Mutational analysis of a minibinder against a DUF2004 domain-containing protein

The target is a DUF2004 domain-containing protein from Dactylosporangium.

Target sequence: MTSNVWETTIECAGRTVAVDLWFNDAPPDAAAQDRVARFTADADEFDRAARRAIREDPVLGEYLEHHVDDLGEEPSDEETFLRRLHLVRIGLYPGEPDRCACFDYTTGRDVTDCLVAVRFDARGAVTGLAMES

Starting binder sequence: PRRSYKTRAEAEARAAEVSAEIRKDPEAKVWLPYIREDRDEDGETVYRVTLLVQYENHLAVLPI

This is the structural model for those sequences.
């Protein structure tokens, strides 16, 4: 067990999703508790928001062309990619209100194969999106 | 199916009842209840409750 990291699971979009919780101080204060509750209890809402952000990202097509041409492992077709994309991990950092949640997506089976990460602030807004190789 | 409550007062009362039961375990630290206003299939306002319970090695996320 690593210090200040707790693990749990939730059900989101019909799947069991791993959750990693990172606390600077224990126990977390009321605001931190509310952030954790919101992103876990309402994870379906944020999954939908994250997927919308991914679909609407202007670099998605170029990303898929590059990875398919180089590796042949990812679909070049946006529709197929988005259909295979699924949430595998939520990282929660309740002491960091500007980036308190990170939703990790893959087309594979393993959390270590994260392809897209979507970050949220404490207001629930998408504040960052990273596509990995 | 997920339980829901017709009023916020009912949701709060249920949260308090379940929290008190969980607190009988000295290892459990029950966080503030998360109560969300939502809509049922008929469009009527309902309330849904989630409790978060901290244990030494994990956090339980419990819809009630």
């Amino acid at each position: 067990m690593t210090s200040n990291v707790w693990e749990t699971t939730i059900e989101c979009a019909g799947r069991t999703v791993a959750v990693d919780l990172w606390f600077n101080d224990a126990p977390p204060d009321a605001a931190a508790q509310d952030r954790v509750a919101r992103f876990t209890a309402d994870a379906d809402e944020f999954d939908r928001a994250a997927r919308r952000a991914i679909r609407e990202d202007p670099v998605l097509g170029e990303y898929l062309e590059h990875h398919v041409d180089d590796l042949g492992e990812e679909p070049s077709d946006e529709e197929t990619f988005l259909r295979r994309l699924h949430l595998v991990r939520i990282g929660l950092y309740p002491g960091e209100p500007d980036r308190c949640a990170c939703f990790d997506y893959t087309t594979g089976r393993d959390v270590t194969d994260c392809l897209v990460a979507v970050r949220f602030d404490a207001r629930g807004a998408v504040t960052g999106l990273a596509m990995e190789s | 199916p997920r339980r829901s409550y017709k009023t916020r007062a009912e949701a709060e009362a249920r949260a308090a009842e379940v929290s008190a039961e969980i607190r009988k375990d000295p290892e459990a630290k029950v966080w503030l209840p998360y109560i969300r206003e939502d809509r049922d299939e008929d469009g009527e306002t309902v309330y849904r409750v989630t409790l978060l319970v901290q244990y030494e090695n994990h956090l339980a996320v419990l819809p009630i």

All structures are computed models, and the binding effects estimated from them have not been tested by experiment.

Q54N is predicted to diminish binding sharply relative to the starting design, which is the initial running best. Gln54, in the binder's second strand, rests against Trp6 of the target. Asparagine keeps the amide but is one methylene shorter, and the variant cannot be placed reliably on the target. This suggests that an amide alone is not enough here.

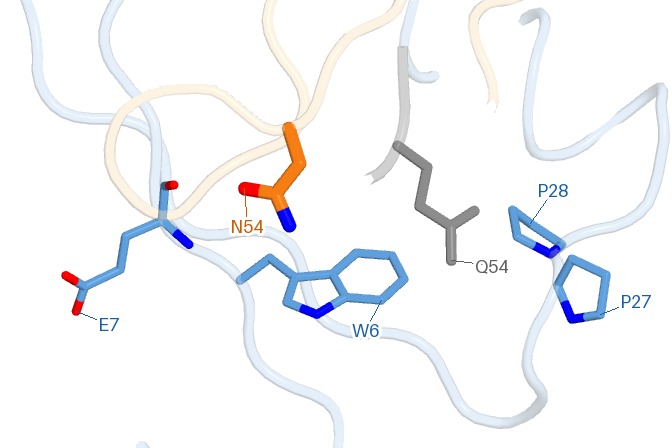
Q54N, with the variant laid onto the earlier pose, near target Trp6, Glu7, Pro27 and Pro28; in the close-ups the old side chain is gray, the new one orange and target residues blue. Here and below, any dashes link polar atoms that lie close in one sampled model; some don't hold up in repeat predictions, and the text doesn't count them.

E56D leaves predicted binding essentially unchanged. The binder's loop residue Glu56 forms a backbone hydrogen bond with target Trp6, whereas Asp56 only grazes that residue. The charge is conserved, and the hydrogen bond appears to be dispensable. The running best retains Glu56.

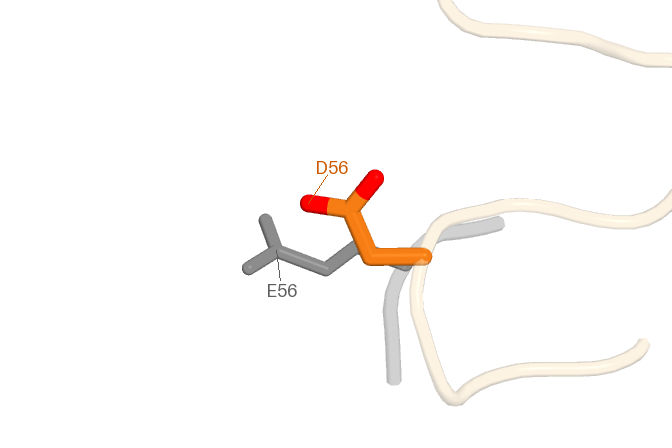
E56D, with no target residue close enough to be drawn.

For Q54I, the predicted effect is strongly negative. Isoleucine still lies against target Trp6, and binder Leu59 even gains a contact with target Thr8, so the contacts do not explain the loss. A branched, nonpolar side chain may fit this site less well than the flexible, polar glutamine.

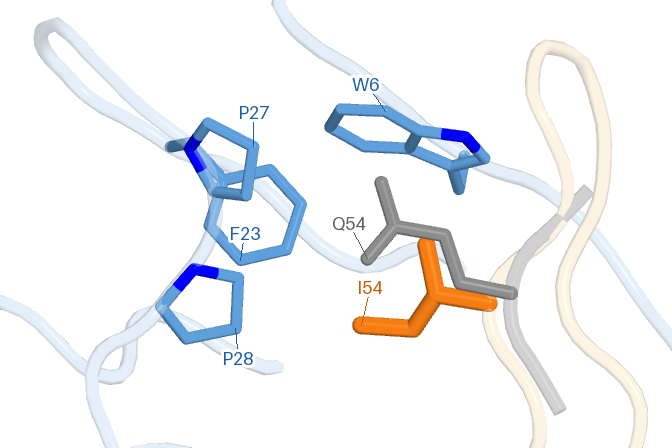
Q54I beside target Trp6, Phe23, Pro27 and Pro28.

H58G is predicted to diminish binding greatly. His58 sits in a binder loop and only brushes target Trp6 and Glu7, yet the glycine variant has no dependable binding mode. One possible reason is that histidine helps shape the loop leading into the third strand, which meets the target at Thr8 and Ile10.

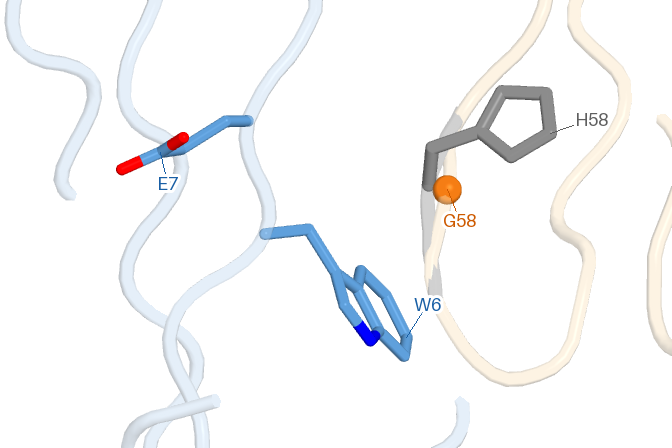
H58G, with the variant laid onto the earlier pose, near target Trp6 and Glu7.

W31Q also has a large negative predicted effect. From a binder loop, Trp31 contacts target Phe23 and Pro28 along with the helix residues Gln33 and Val36. With glutamine, the model finds no convincing placement for the binder. This largely nonpolar patch probably needs the broad indole ring, which a slim polar side chain cannot replace.

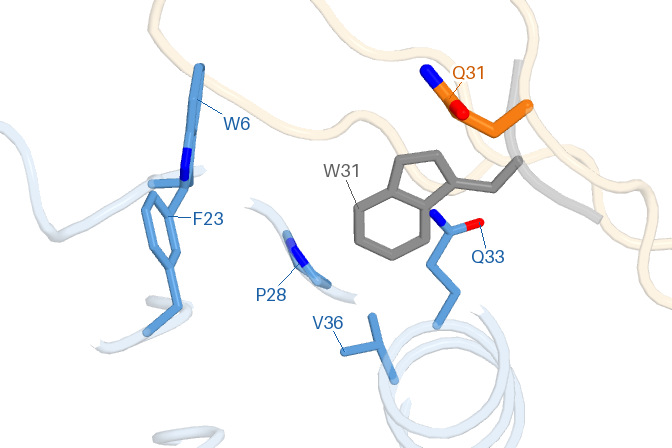
W31Q among target Trp6, Phe23, Pro28, Gln33 and Val36.

Y34F is expected to diminish binding severely. Tyr34, in the binder's first strand, lies along the target helix at Ala37, Arg38, Ala41 and Asp42, and it hydrogen bonds to Asp42. Phenylalanine lacks only the hydroxyl, but the variant's position on the target becomes uncertain. The hydroxyl's bond to the aspartate is therefore likely to be an important anchor.

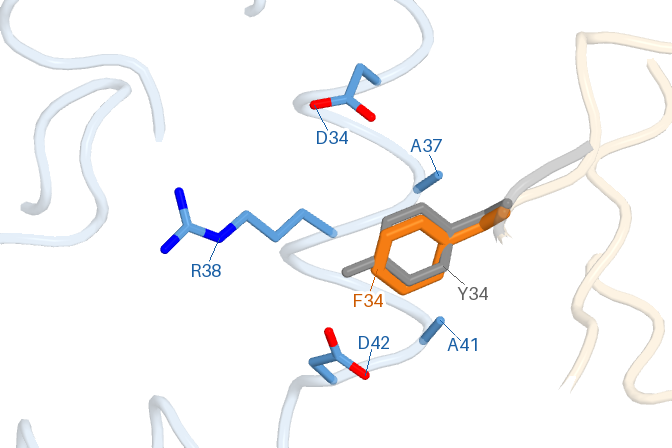
Y34F, with the variant laid onto the earlier pose, near target Asp34, Ala37, Arg38, Ala41 and Asp42.

With T50M, the predicted effect is heavily negative. Threonine and methionine at this position in the binder's second strand both touch target Ala41, but in the variant binder Val61 loses its contact with target Thr40. The longer side chain may hold the binder's sheet away from the helix where the compact threonine allows a close approach.

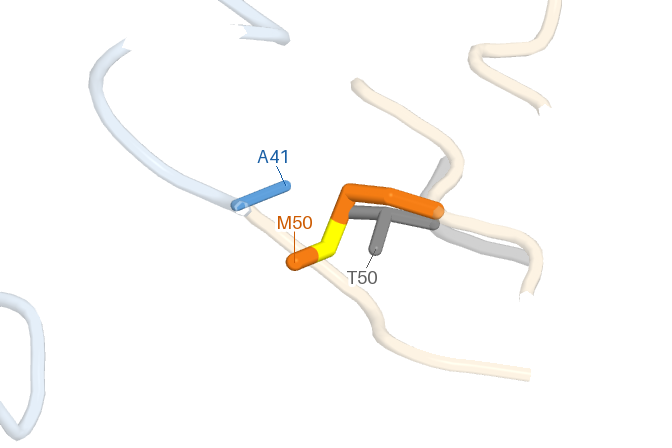
T50M next to target Ala41.

Q54H is predicted to diminish binding by a wide margin. In place of the binder glutamine's contact with target Trp6, the model gives no trustworthy arrangement of the complex. Histidine can donate and accept hydrogen bonds as glutamine can, but its rigid ring presumably does not reproduce the same fit.

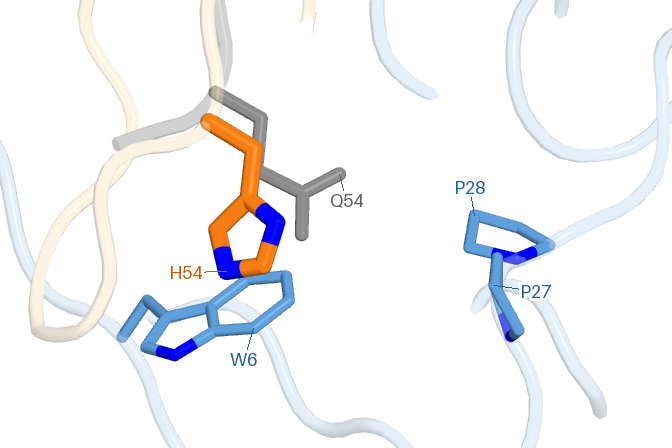
Q54H near target Trp6, Pro27 and Pro28.

The predicted effect of H58V is strongly negative. The binder adopts a different pose, in which Val58 meets Ala37 and Ala41 on the target helix, whereas His58 sat lightly beside the strand residues Trp6 and Glu7. Since neither glycine nor valine preserves the original binding mode, histidine seems to support it more than its faint contacts imply.

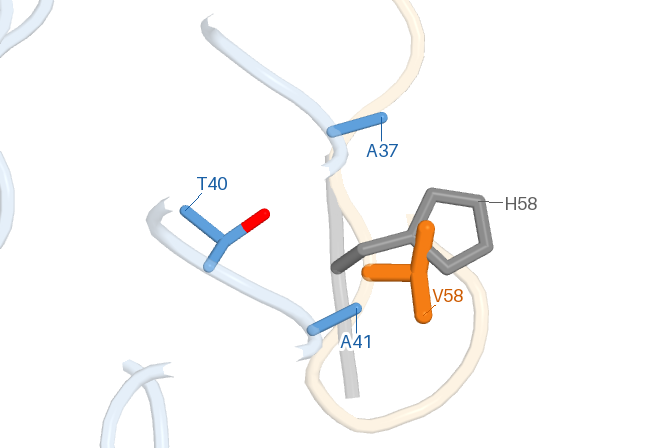
H58V, with the old binder laid onto the new pose, near target Ala37, Thr40 and Ala41.

K29V is predicted to diminish binding substantially. Neither lysine nor valine at this binder loop position touches the target consistently, so the contacts offer no explanation. An indirect effect is possible, because a β-branched residue could alter the loop that presents the binder's Trp31.

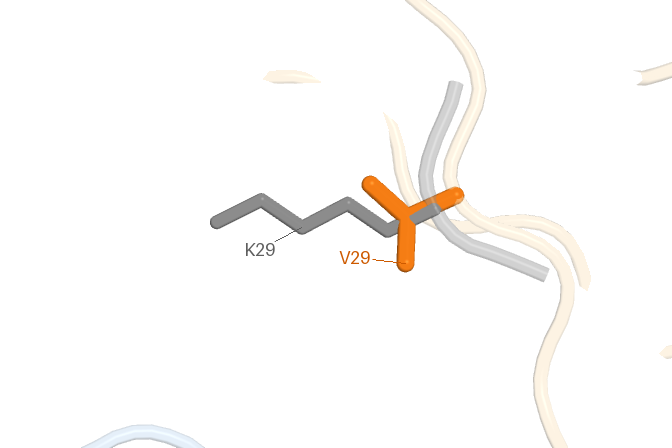
K29V, with no target residue near enough to be shown.

Q54R carries a large negative predicted effect. Arginine keeps the contact with target Trp6, leaving no visible cause for the decline. Asparagine, isoleucine, histidine and arginine all fare much worse at this binder position, which points to a need for glutamine's particular combination of length, shape and neutral polarity.

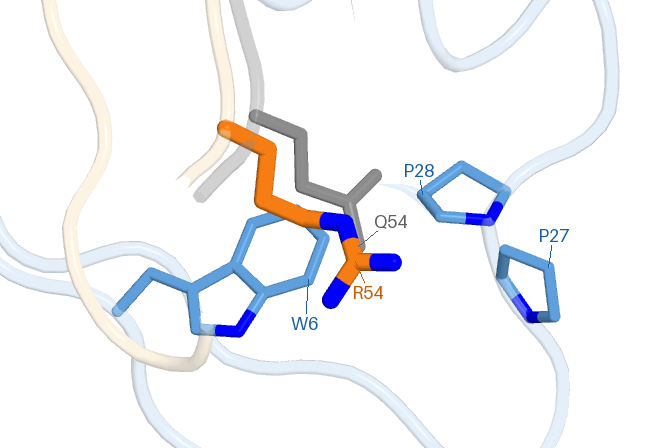
Q54R alongside target Trp6, Pro27 and Pro28.

V61W is predicted to diminish binding drastically. Val61, in the binder's third strand, touches both Ile10 on a target strand and Thr40 on the target helix. The tryptophan variant yields no reliable pose, plausibly because the space between strand and helix suits a small hydrophobic group and cannot take an indole.

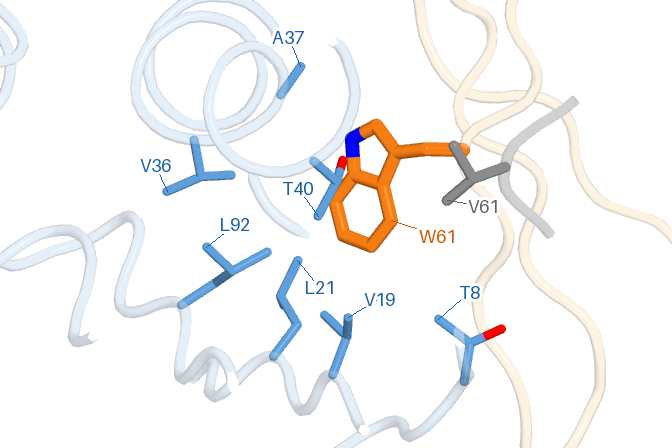
V61W with target Thr8, Val19, Leu21, Val36, Ala37, Thr40 and Leu92.

For W31H, the predicted effect is again strongly negative. The binder tryptophan's contacts with target Phe23, Pro28, Gln33 and Val36 give way to a complex that cannot be modeled with confidence. Histidine is aromatic but, like glutamine, is smaller and more polar than tryptophan. Both results suggest that a large hydrophobic surface is what matters here.

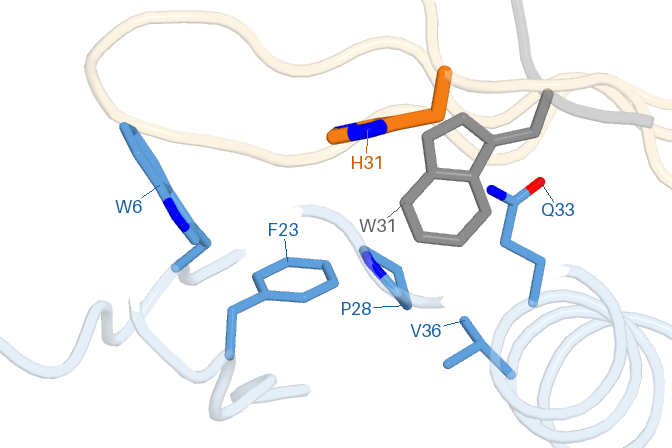
W31H among target Trp6, Phe23, Pro28, Gln33 and Val36.

L59F is predicted to boost binding. Leu59, in the binder's third strand, engages the target through a backbone hydrogen bond to Thr8. Phenylalanine keeps that bond and also settles against Trp6, Glu7, Thr8 and Leu21. Its ring probably covers hydrophobic surface on the target's strands that leucine leaves unused. This variant becomes the running best.

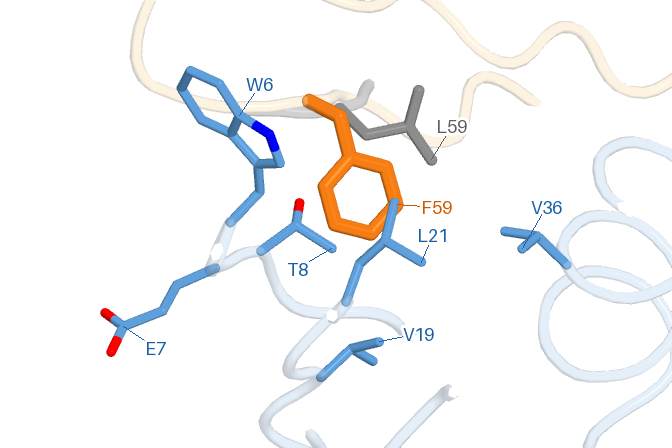
L59F with target Trp6, Glu7, Thr8, Val19, Leu21 and Val36.

E10A, made on the L59F background, has no appreciable predicted effect. The position lies in the binder's first helix, and neither glutamate nor alanine makes a lasting contact with the target. Both residues suit a helix, which may explain the tolerance. The mutation is not carried forward.

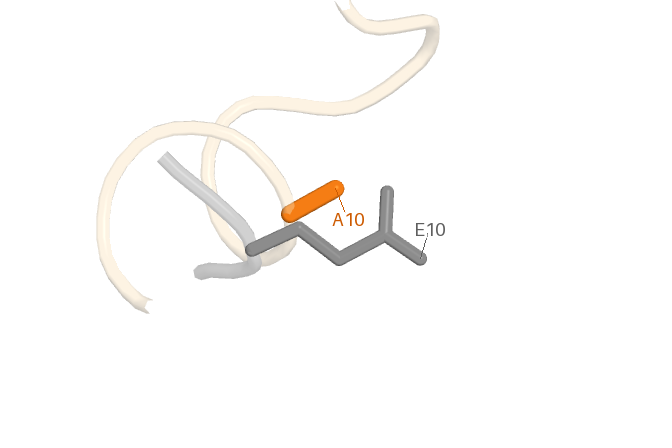
E10A, with no target residue within drawing range.

A60E has a positive predicted effect relative to the L59F design. Alanine and glutamate in the binder's third strand each only skim target Thr8, but the adjacent Phe59 gains a backbone-to-backbone hydrogen bond with target Glu7 and a contact with Val19. The benefit may thus come from a better seating of the strand rather than from the carboxylate itself. L59F/A60E is now the running best.

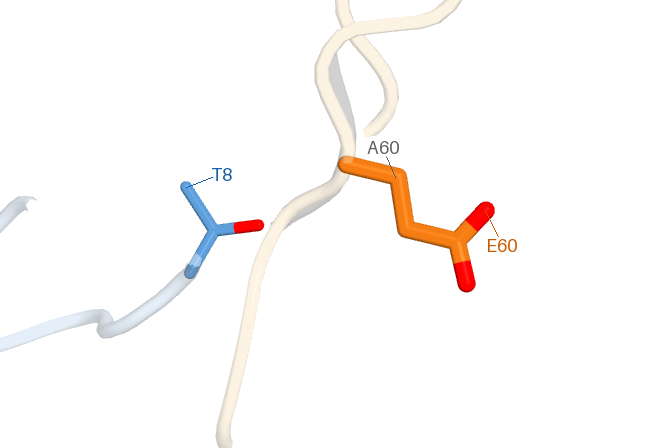
A60E next to target Thr8.

R23E, added to L59F/A60E, is predicted to boost binding. Neither arginine nor glutamate at this position in the binder's first helix stays in contact with the target. Elsewhere, binder Trp31 loses a contact with target Leu21, and binder Leu32 loses both its contact with Ala30 and its backbone hydrogen bond to Gln33. These changes do not account for the gain, and any influence of the charge reversal is presumably indirect. The mutation is retained.

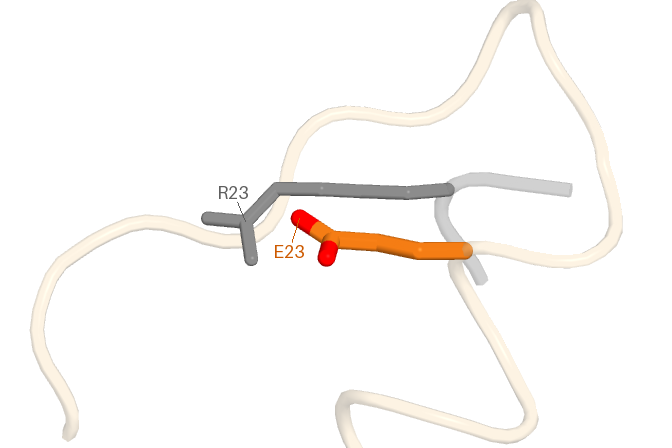
R23E, with no target residue close enough to appear.

The best design overall is R23E/L59F/A60E. It has a confidently modeled interface and is predicted to bind much better than the starting design.

Final binder sequence: PRRSYKTRAEAEARAAEVSAEIEKDPEAKVWLPYIREDRDEDGETVYRVTLLVQYENHFEVLPI

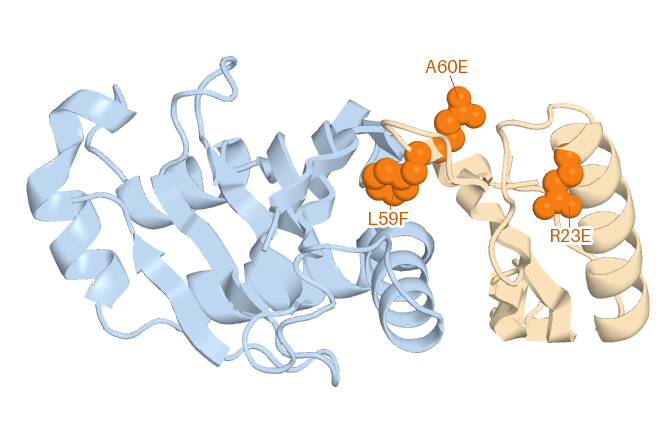
The whole final complex, with the target pale blue, the binder pale orange and the side chains that differ from the start as orange spheres.

The predictions favor a binder that spans the target's helix and the strands beside it. Along the helix, they favor a large hydrophobic ring at binder position 31, where tryptophan covers target Gln33, Val36 and the loop residue Pro28, and a tyrosine at 34 whose hydroxyl can reach target Asp42. Binder Arg36 forms salt bridges with target Asp42 and Glu45, and binder Leu52 rests on Val36 and Ala37, although neither position was varied. Compact side chains are preferred at binder Thr50, facing target Ala41, and at binder Val61, between target Ile10 and Thr40.

On the strand side, the models favor glutamine at binder position 54 against target Trp6, and phenylalanine at 59, lying over target Trp6, Glu7, Thr8 and Leu21 with a backbone hydrogen bond to Thr8. Glutamates at binder positions 60 and 23 are also favored, apparently for indirect reasons. The predictions argue against smaller polar residues at 31, loss of the hydroxyl at 34, added bulk at 50 or 61, and each tested replacement of Gln54. They also counsel caution at the binder's loop residues Lys29 and His58, where the mutations tried are predicted to diminish binding greatly despite little or no original contact with the target.